Editing a minibinder against an archaeal methyltransferase domain

The target is an archaeal methyltransferase small domain-containing protein.

Target sequence: MYYRVEEDTLFLLDHVRPRGRILEIGAGSGYISFSLARMGYDVTATDIDDDAIEHMKDVVEREKIDVRVIKSDLFDDVDGEFDTIIFNPPYLPGDADEDVAIYGGREGEEVIYRFLKDAYAHLKNEGSIFIILSSYNNVERMKERFNNYEFRMLDRKNFFFHSIYVYELKKR

Starting binder: GDPAVERARLQLRFIRLHERYNVERQREAGASDEELDELRRQFEAVKAEIRAELERAEAAARRR

This is the structural model for those sequences.
Amino acid sequence: MYYRVEEDTLFLLDHVRPRGRILEIGAGSGYISFSLARMGYDVTATDIDDDAIEHMKDVVEREKIDVRVIKSDLFDDVDGEFDTIIFNPPYLPGDADEDVAIYGGREGEEVIYRFLKDAYAHLKNEGSIFIILSSYNNVERMKERFNNYEFRMLDRKNFFFHSIYVYELKKR
Amino acid sequence: GDPAVERARLQLRFIRLHERYNVERQREAGASDEELDELRRQFEAVKAEIRAELERAEAAARRR
């Protein structure tokens, strides 16, 4: 069985336990945010990519979905604290000449590190982060560096070349 | 273009990126040429499945 595009998005959505005010960082197409909003949750969706923001705003307007769409580099333009934060980081480190929208470059883990550093102040004390991590990441080192969070693996999917994990993080 | 055709093309590009990354990582970890060839064969099997999906999607799109 091979890894399909969007499988990590569906995997993440299946394990999110949404509660209260919800923030999705890097919402992309908006699939998770729109799914949760249609269920009645209070959702803010962000992305750094102008095309993603334009797309999500078009969907919100056309379908009358109650989602606040904000252009932001991670938390740079995000105010307040949230009960649920959702992040599916960029897929892969890639070469410098590759399409940045698809690849995280060698900076893939750097984006996760920036996220974890800034997320602490935006997460309510009893809140949860739901994040995709993978066998391409050094999760053990990440836990050591960010020991201000408790990391709990909710589930994993294994492929012959790769594994993806859904983690729940809480403030320690 | 046709959504099914575009999805299959994206899927093929996605798997090629995973292949490149994994082969490089295994080489850096000291994998033998034989181990790398086996890994490439596994990826070729996956790419063949995706190419068959692409061909079916393209054929379906032409019938419309």
């Amino acid at each position: 069985m091979y890894y399909r595009v969007e499988e990590d998005t569906l995997f993440l959505l299946d394990h999110v336990r949404p509660r209260g005010r919800i923030l999705e960082i890097g919402a992309g197409s908006g699939y998770i945010s729109f799914s949760l909003a249609r269920m009645g949750y209070d959702v803010t969706a962000t992305d750094i990519d102008d095309d993603a923001i334009e797309h999500m705003k078009d969907v919100v307007e056309r379908e009358k979905i109650d989602v606040r769409v904000i252009k932001s580099d991670l938390f740079d333009d995000v105010d307040g604290e949230f009960d649920t934060i959702i992040f599916n980081p960029p897929y892969l480190p890639g070469d410098a000449d590759e399409d940045v929208a698809i690849y995280g470059g060698r900076e893939g883990e750097e984006v996760i590190y920036r996220f974890l550093k800034d997320a602490y102040a935006h997460l309510k004390n009893e809140g949860s982060i739901f994040i995709i991590l993978s066998s391409y990441n050094n999760v053990e080192r990440m836990k050591e560096r960010f020991n201000n969070y408790e990391f709990r693996m909710l589930d994993r999917k294994n492929f012959f070349f790769h594994s993806i994990y859904v983690y729940e993080l809480k403030k320690r | 273009g046709d959504p099914a055709v575009e999805r299959a093309r994206l899927q093929l590009r996605f798997i090629r990126l995973h292949e490149r990354y994994n082969v490089e990582r295994q080489r850096e970890a000291g994998a033998s040429d034989e181990e790398l060839d086996e890994l490439r064969r596994q990826f070729e099997a996956v790419k063949a499945e995706i190419r068959a999906e692409l061909e079916r999607a393209e054929a379906a799109a032409r019938r419309r």

All structures and binding effects here are model predictions, not experimental findings.

1. What does Leu10→Arg + Arg20→Ser + Leu39→Ile + Phe43→Met do to the starting binder, the first parent? Leu10 rests on target Val5, Leu39 on target Phe160, and Phe43 on target Phe160 and Phe161; Arg20 has no steady partner. The result is a large predicted loss, with no reliable placement on the target. Disturbing two hydrophobic patches at once may be responsible.

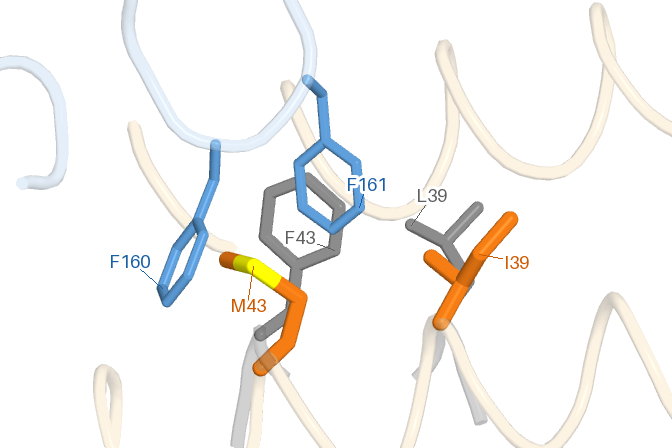
Phe43→Met and Leu39→Ile near target Phe160 and Phe161, with old side chains gray, new ones orange and target residues blue. Each close-up shows one of several predicted models, with close polar atoms joined by dashes; the text goes by what most predictions agree on, which may be fewer bonds.

2. How does Phe14→Tyr + Leu39→Pro fare? Phe14 lies against target Tyr3 and Val5, and Leu39 against target Phe160. The pair is disfavored by the calculation, and the pose becomes uncertain. Proline breaks backbone hydrogen bonding in the binder's second helix, which could matter more than the added hydroxyl.

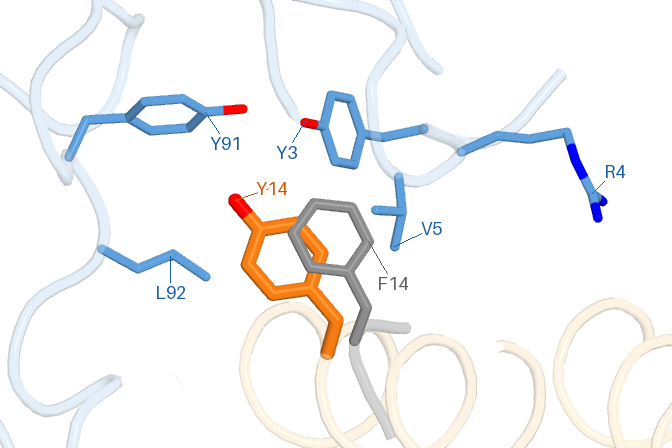
Phe14→Tyr beside target Tyr3, Arg4, Val5, Tyr91 and Leu92.

3. What follows from Phe14→Ala + His18→Ser + Asn22→Pro + Glu53→Arg? Phe14 touches target Tyr3 and Val5, and His18 sits among target Tyr3, Leu92, Tyr136, Phe161 and His162. His18 and Asn22 both hydrogen-bond to target Tyr136, while Glu53 hydrogen-bonds to target Tyr2 and forms a salt bridge with target Arg4. Predicted binding is much weaker, and no dependable pose emerges. Lost ring packing, a helix-breaking proline and a reversed charge could all contribute.

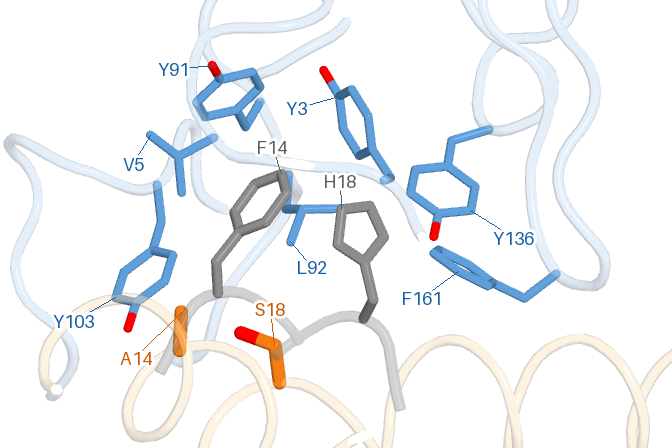
His18→Ser and Phe14→Ala, laid onto the parent's pose, near target Tyr3, Val5, Leu92, Tyr136 and Phe161.

4. What is the effect of Phe43→Val + Glu49→Asp? In the second helix, Phe43 meets target Phe160 and Phe161, and Glu49 leans on target Tyr2. This variant is inferior by the score and cannot be placed with confidence. Both replacements are shorter and less suited to a helix, so they may fall short of the target's rings.

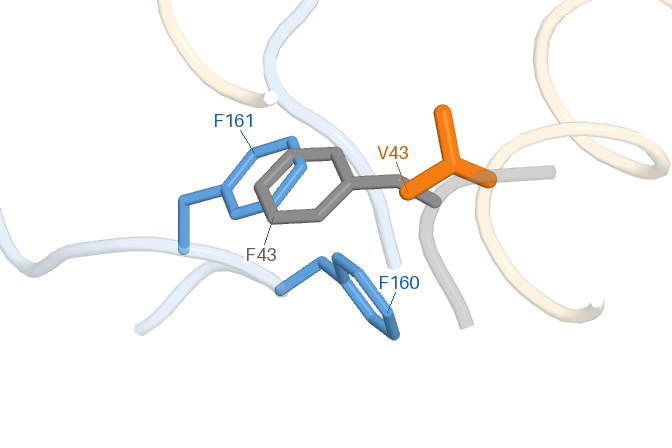
Phe43→Val next to target Phe160 and Phe161.

5. Does Arg13→Phe + Glu53→Asp change the picture? Arg13 has no lasting target contact, while Glu53 bonds with target Tyr2 and Arg4. The edits are predicted to impair binding and leave the pose in doubt. Aspartate keeps the charge but perhaps lacks the reach, though the new phenylalanine could also be the cause.

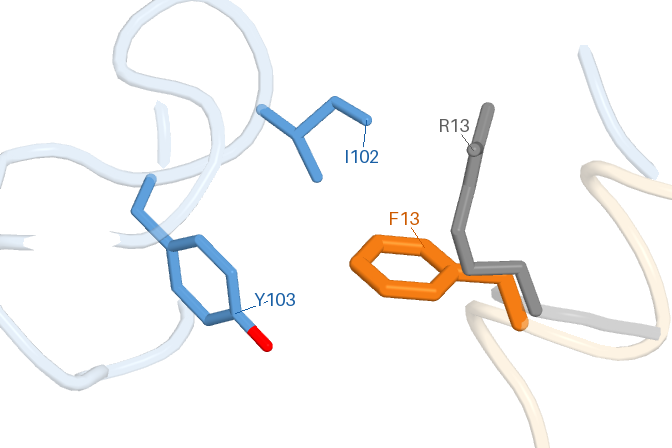
Arg13→Phe near target Ile102 and Tyr103.

6. What comes of Arg20→Met + Tyr21→Trp + Phe43→Ile + Val46→Trp? Arg20 has no regular partner, but Tyr21 contacts target Pro93 and Tyr136, Phe43 contacts target Phe160 and Phe161, and Val46 contacts target Tyr2 and Phe160. The calculation strongly disfavors the set and finds no trustworthy pose. Tryptophan may crowd the space that valine filled, while isoleucine gives up the ring at binder position 43.

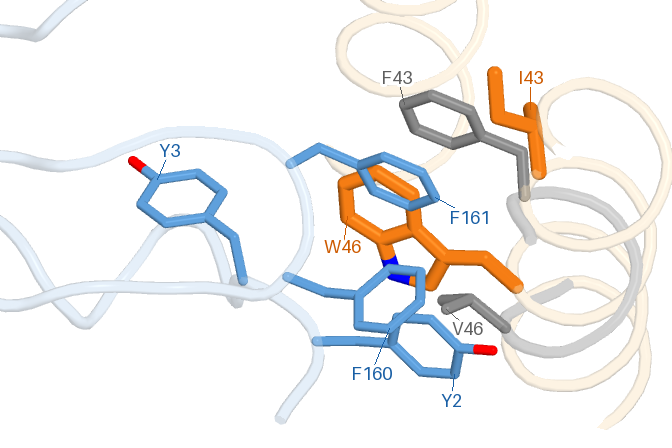
Val46→Trp and Phe43→Ile beside target Tyr2, Tyr3, Phe160 and Phe161.

7. What does Gln42→Lys do alone? Gln42 rests against target Phe160. Predicted binding is essentially unchanged, and the parent stays. Lysine touches the same ring, probably because either side chain can lay its methylene groups against it.

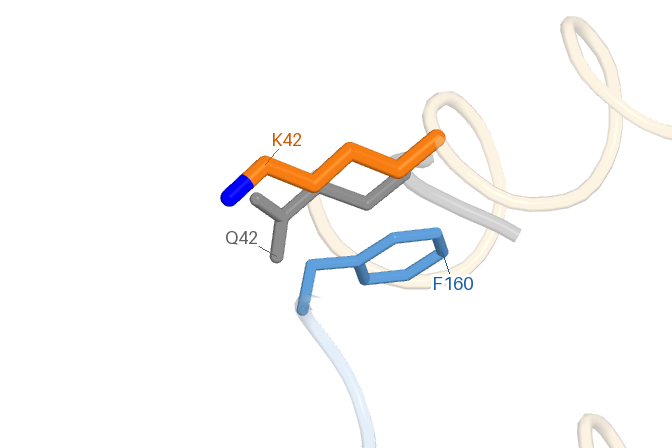
Gln42→Lys next to target Phe160.

8. How does the first helix take His18→Tyr + Asn22→Met? Both original residues hydrogen-bond to target Tyr136 and touch target Phe161, with His18 also reaching target Tyr3, Leu92 and His162. A large predicted loss follows, and the placement is unreliable. Methionine cannot replace the amide's hydrogen bonding, and tyrosine may fit poorly, but this round cannot separate the two.

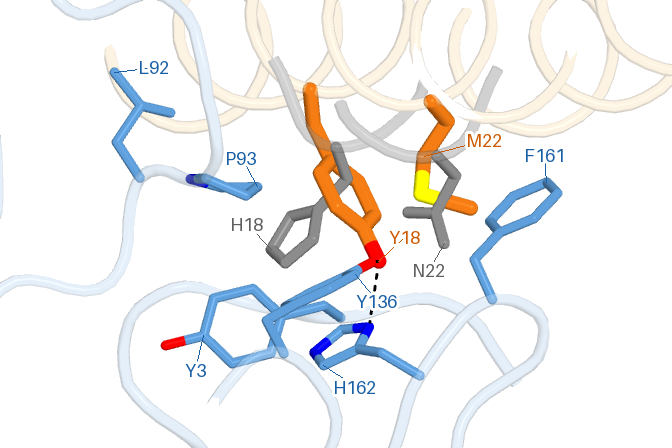
His18→Tyr and Asn22→Met among target Tyr3, Leu92, Pro93, Tyr136, Phe161 and His162.

9. What happens with Leu39→Tyr + Gln42→Lys? Both old side chains lie on target Phe160. The pair is favored by the calculation and becomes the parent. Both new residues keep that contact; elsewhere, binder Val46 leaves target Phe160 and binder Phe14 picks up target Arg4. Since Lys42 alone was neutral, Tyr39 probably supplies the gain, perhaps by offering the target's ring a broader aromatic surface.

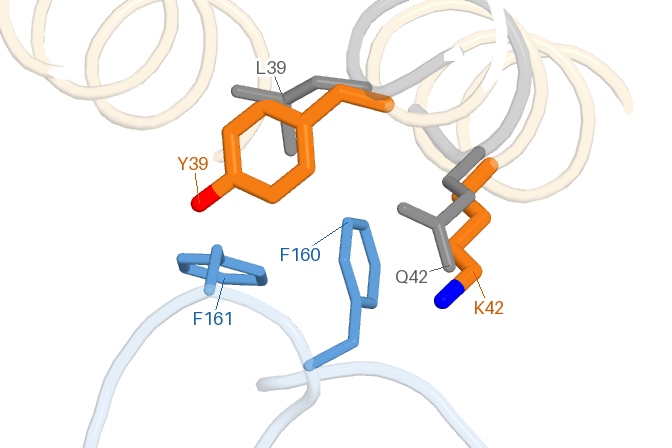
Leu39→Tyr and Gln42→Lys beside target Phe160 and Phe161.

10. Where does Asn22→Asp + Tyr39→Glu lead? Asn22 hydrogen-bonds to target Tyr136 and touches target Phe161, while Tyr39 covers target Phe160. The variant is far inferior by the score, with no convincing pose. Carboxylates are costly to bury, and both would probably face aromatic surface here.

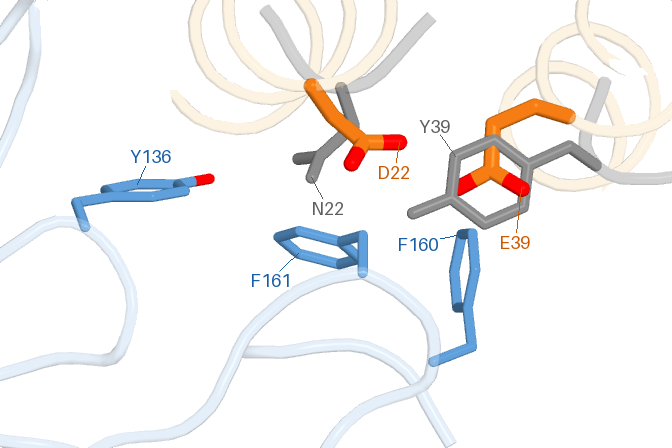
Asn22→Asp and Tyr39→Glu near target Tyr136, Phe160 and Phe161.

11. How about Ala4→Asp + Asn22→His + Lys42→Asp + Glu53→Leu? Ala4 makes no steady contact, Asn22 bonds to target Tyr136, Lys42 lies on target Phe160, and Glu53 engages target Tyr2 and Arg4. These edits are predicted to impair binding severely, and the pose is unresolved. Leucine cannot form Glu53's polar bonds, and histidine may not match Asn22's geometry, but no one edit can be blamed.

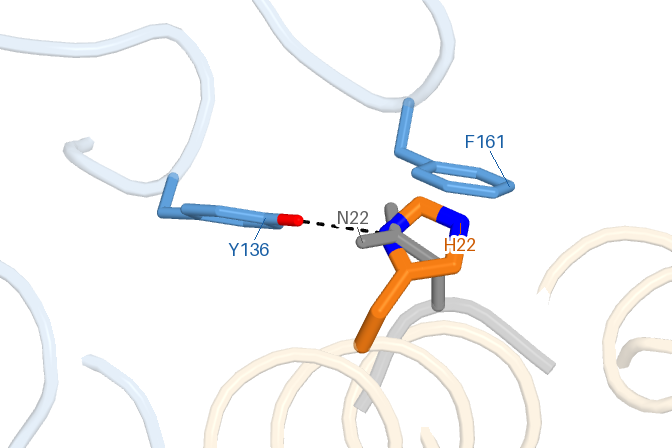
Asn22→His beside target Tyr136 and Phe161.

12. What does Phe14→Gly + Glu49→Leu bring? In this parent, Phe14 spans target Tyr3, Arg4, Val5 and Ile102, and Glu49 touches target Tyr2. Predicted binding is weaker. Leu49 keeps its partner, but Gly14 only grazes target Tyr3. Binder Leu10 loses target Val5, and binder Gln11 loses its hydrogen bond to that residue's backbone. The vacated space and glycine's flexibility probably outweigh new packing nearby, such as binder Ile15 on target Tyr3.

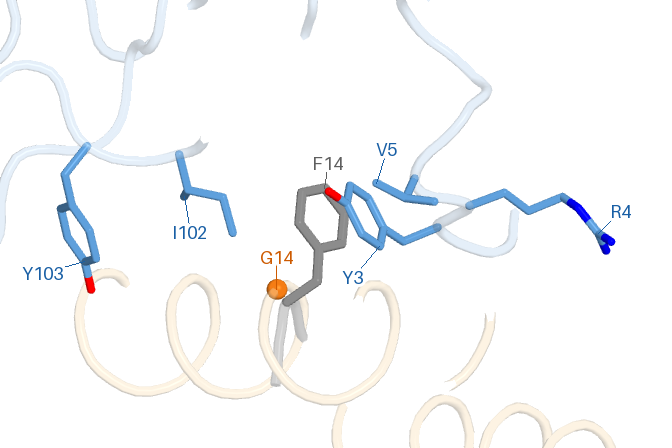
Phe14→Gly near target Tyr3, Arg4, Val5, Ile102 and Tyr103.

13. What is the result of Phe14→Leu + Phe43→Val? Phe14 lies across target residues 3 to 5 and Ile102, and Phe43 meets target Phe160 and Phe161. The calculation disfavors this pair heavily and settles on no reliable pose. Both residues stay hydrophobic, which suggests that size and shape matter at one or both sites.

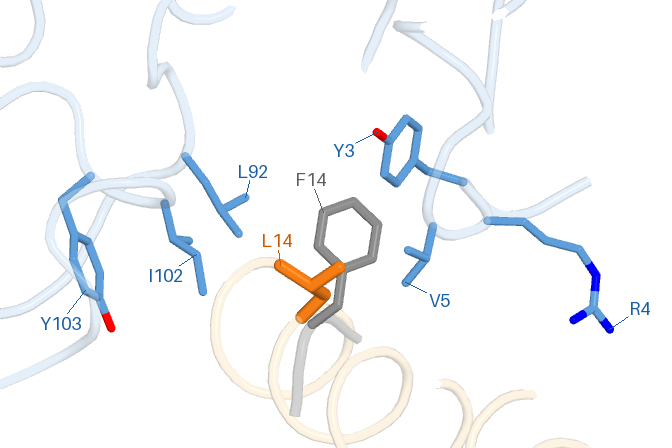
Phe14→Leu near target Tyr3, Arg4, Val5, Leu92, Ile102 and Tyr103.

14. What does Arg9→Gln do? Arg9, in the first helix, has no steady contact with the target. The edit gives a predicted gain and joins the parent. Gln9 has no target partner either, so the contacts do not explain the result.

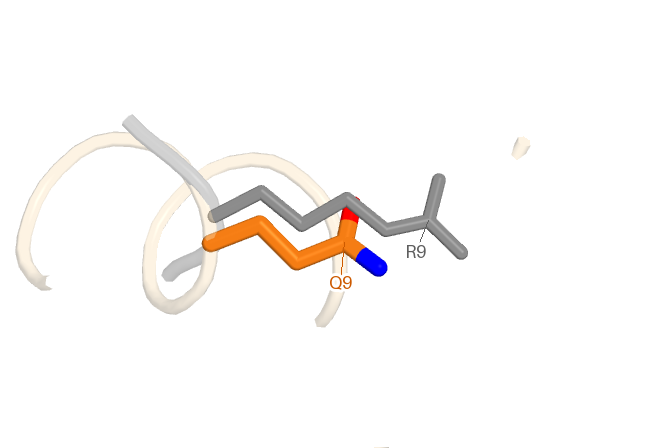
Arg9→Gln, with no target residue close enough to draw.

15. What does Glu6→Arg do? Glu6 of the binder likewise has no regular target partner. This variant is inferior by the score and is set aside. Arg6 finds no partner, and the only addition is binder His18 touching target His162, so the loss has no evident cause in the contacts.

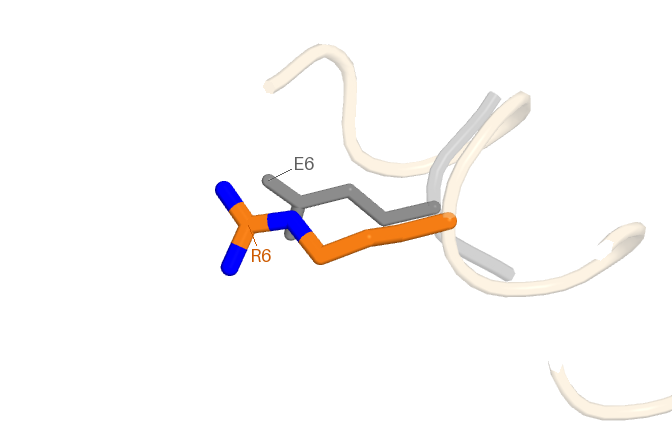
Glu6→Arg, with no target residue near enough to show.

16. What comes of Glu6→Arg + Phe14→Arg + Leu17→Ala + His18→Trp? Binder Glu6 and Leu17 lack steady partners, and Phe14 lies on target Tyr3, Arg4 and Val5. His18 touches target Tyr3, Leu92 and Phe161 and hydrogen-bonds to target Tyr136. Predicted binding is stronger, and this becomes the parent. The pose shifts: Trp18 nestles among target Tyr3, Tyr91, Leu92, Phe161 and His162, Arg14 and Ala17 meet target Ile102, and Arg6 reaches target Asp51. Binder Pro3 gains target His55, while binder Leu10 leaves target Val5. The indole may fill the aromatic pocket well enough to offset the lost hydrogen bond, but the gain belongs to the whole set. Arg6, a predicted loss alone, may depend on the new pose.

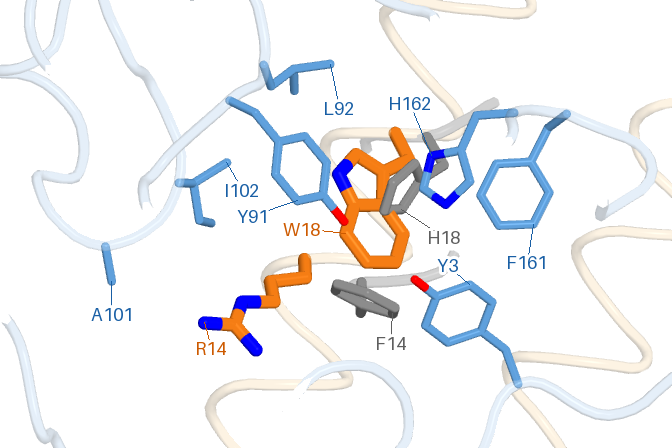
His18→Trp and Phe14→Arg among target Tyr3, Tyr91, Leu92, Ile102, Phe161 and His162.

17. How does Ala48→Ser + Ile50→Phe fare? Ala48 has no steady target contact, and Ile50 now rests on target Val5. The outcome is a large predicted loss. Ser48 remains unpartnered, Phe50 lies on target Arg4 instead, and binder Arg7 loses packing against target Glu6 and Ser29. The larger ring may nudge the binder out of register, although serine could also weaken the helix.

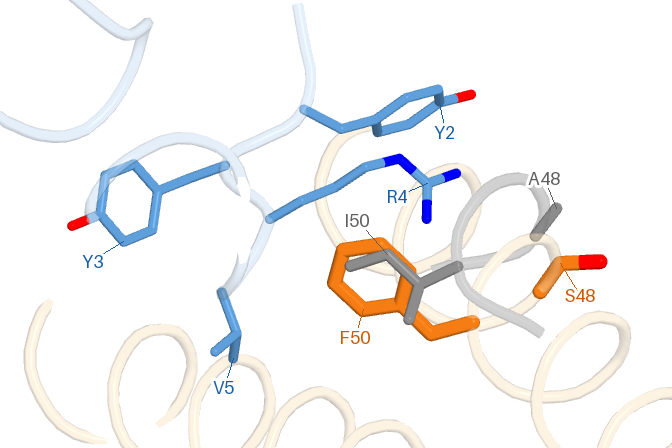
Ile50→Phe and Ala48→Ser near target Tyr2, Tyr3, Arg4 and Val5.

18. What is the effect of Arg7→Glu? Arg7 forms a salt bridge with target Glu6 and also touches target Ser29. Predicted binding is much weaker. Glu7 still lies against target Glu6, but the bridge is gone, and binder Gln11 loses its hydrogen bond to the backbone of target Arg4. Attraction has probably become repulsion, which a new bridge from binder Arg14 to target Asp8 does not offset.

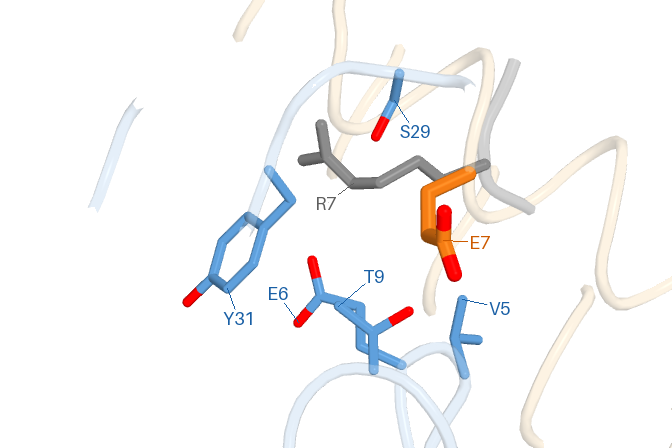
Arg7→Glu near target Val5, Glu6, Thr9, Ser29 and Tyr31.

19. What follows from Arg7→Gln + Arg14→Val + Asn22→Trp + Glu53→Asp? Arg7 pairs with target Glu6, Arg14 touches target Ile102, Asn22 hydrogen-bonds to target Tyr136, and Glu53 now lies on target Val5. The set is far inferior by the score, with no credible pose. Glutamine cannot keep the salt bridge, and tryptophan may be too bulky for Asn22's place, though any of the edits could contribute.

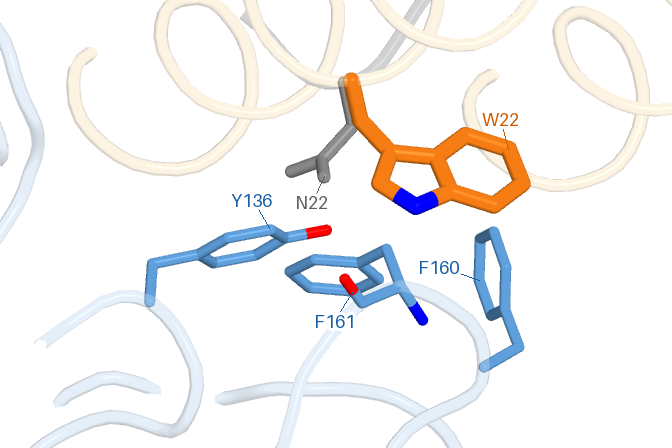
Asn22→Trp beside target Tyr136, Phe160 and Phe161.

The best design is the parent from round 16, which also carries the edits of rounds 9 and 14. Its interface is confidently modelled, and its predicted binding is far stronger than the starting binder's.

Final binder: GDPAVRRAQLQLRRIRAWERYNVERQREAGASDEELDEYRRKFEAVKAEIRAELERAEAAARRR

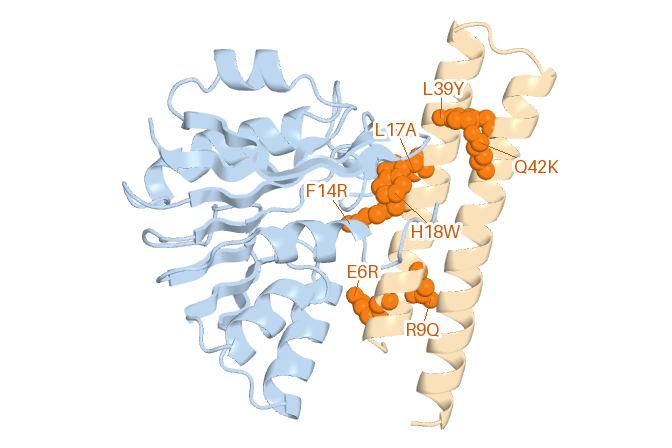
The whole final complex, with the target pale blue, the binder pale orange and side chains that differ from the start as orange spheres.

Along the binder's first helix, the predictions favor a positive residue at position 7 facing target Glu6, the clearest single-edit evidence at the interface. They favor Trp18 in the pocket around target Tyr3, Tyr91, Leu92 and Phe161, together with Arg14 and Ala17 against target Ile102. They also favor the small amide of Asn22 bonding to target Tyr136; every variant replacing it fared much worse, though always with other edits. Untested alone, binder Gln11 hydrogen-bonds to the backbone of target Arg4 and Val5, and binder Tyr21 covers target Leu92, Pro93 and Tyr136. Binder Arg13 and Arg20 add polar links to target Asp99 and Tyr103, respectively.

On the second helix, the predictions favor aromatic rings at binder positions 39 and 43 against target Phe160 and Phe161, glutamine or lysine at 42, and keeping Ile50 and Glu53 beside target Val5. They disfavor a negative charge at binder position 7 and, on evidence from combined edits, carboxylates against the target's aromatic patch, proline within the helices, smaller side chains at 43, and added bulk at 22, 46 or 50.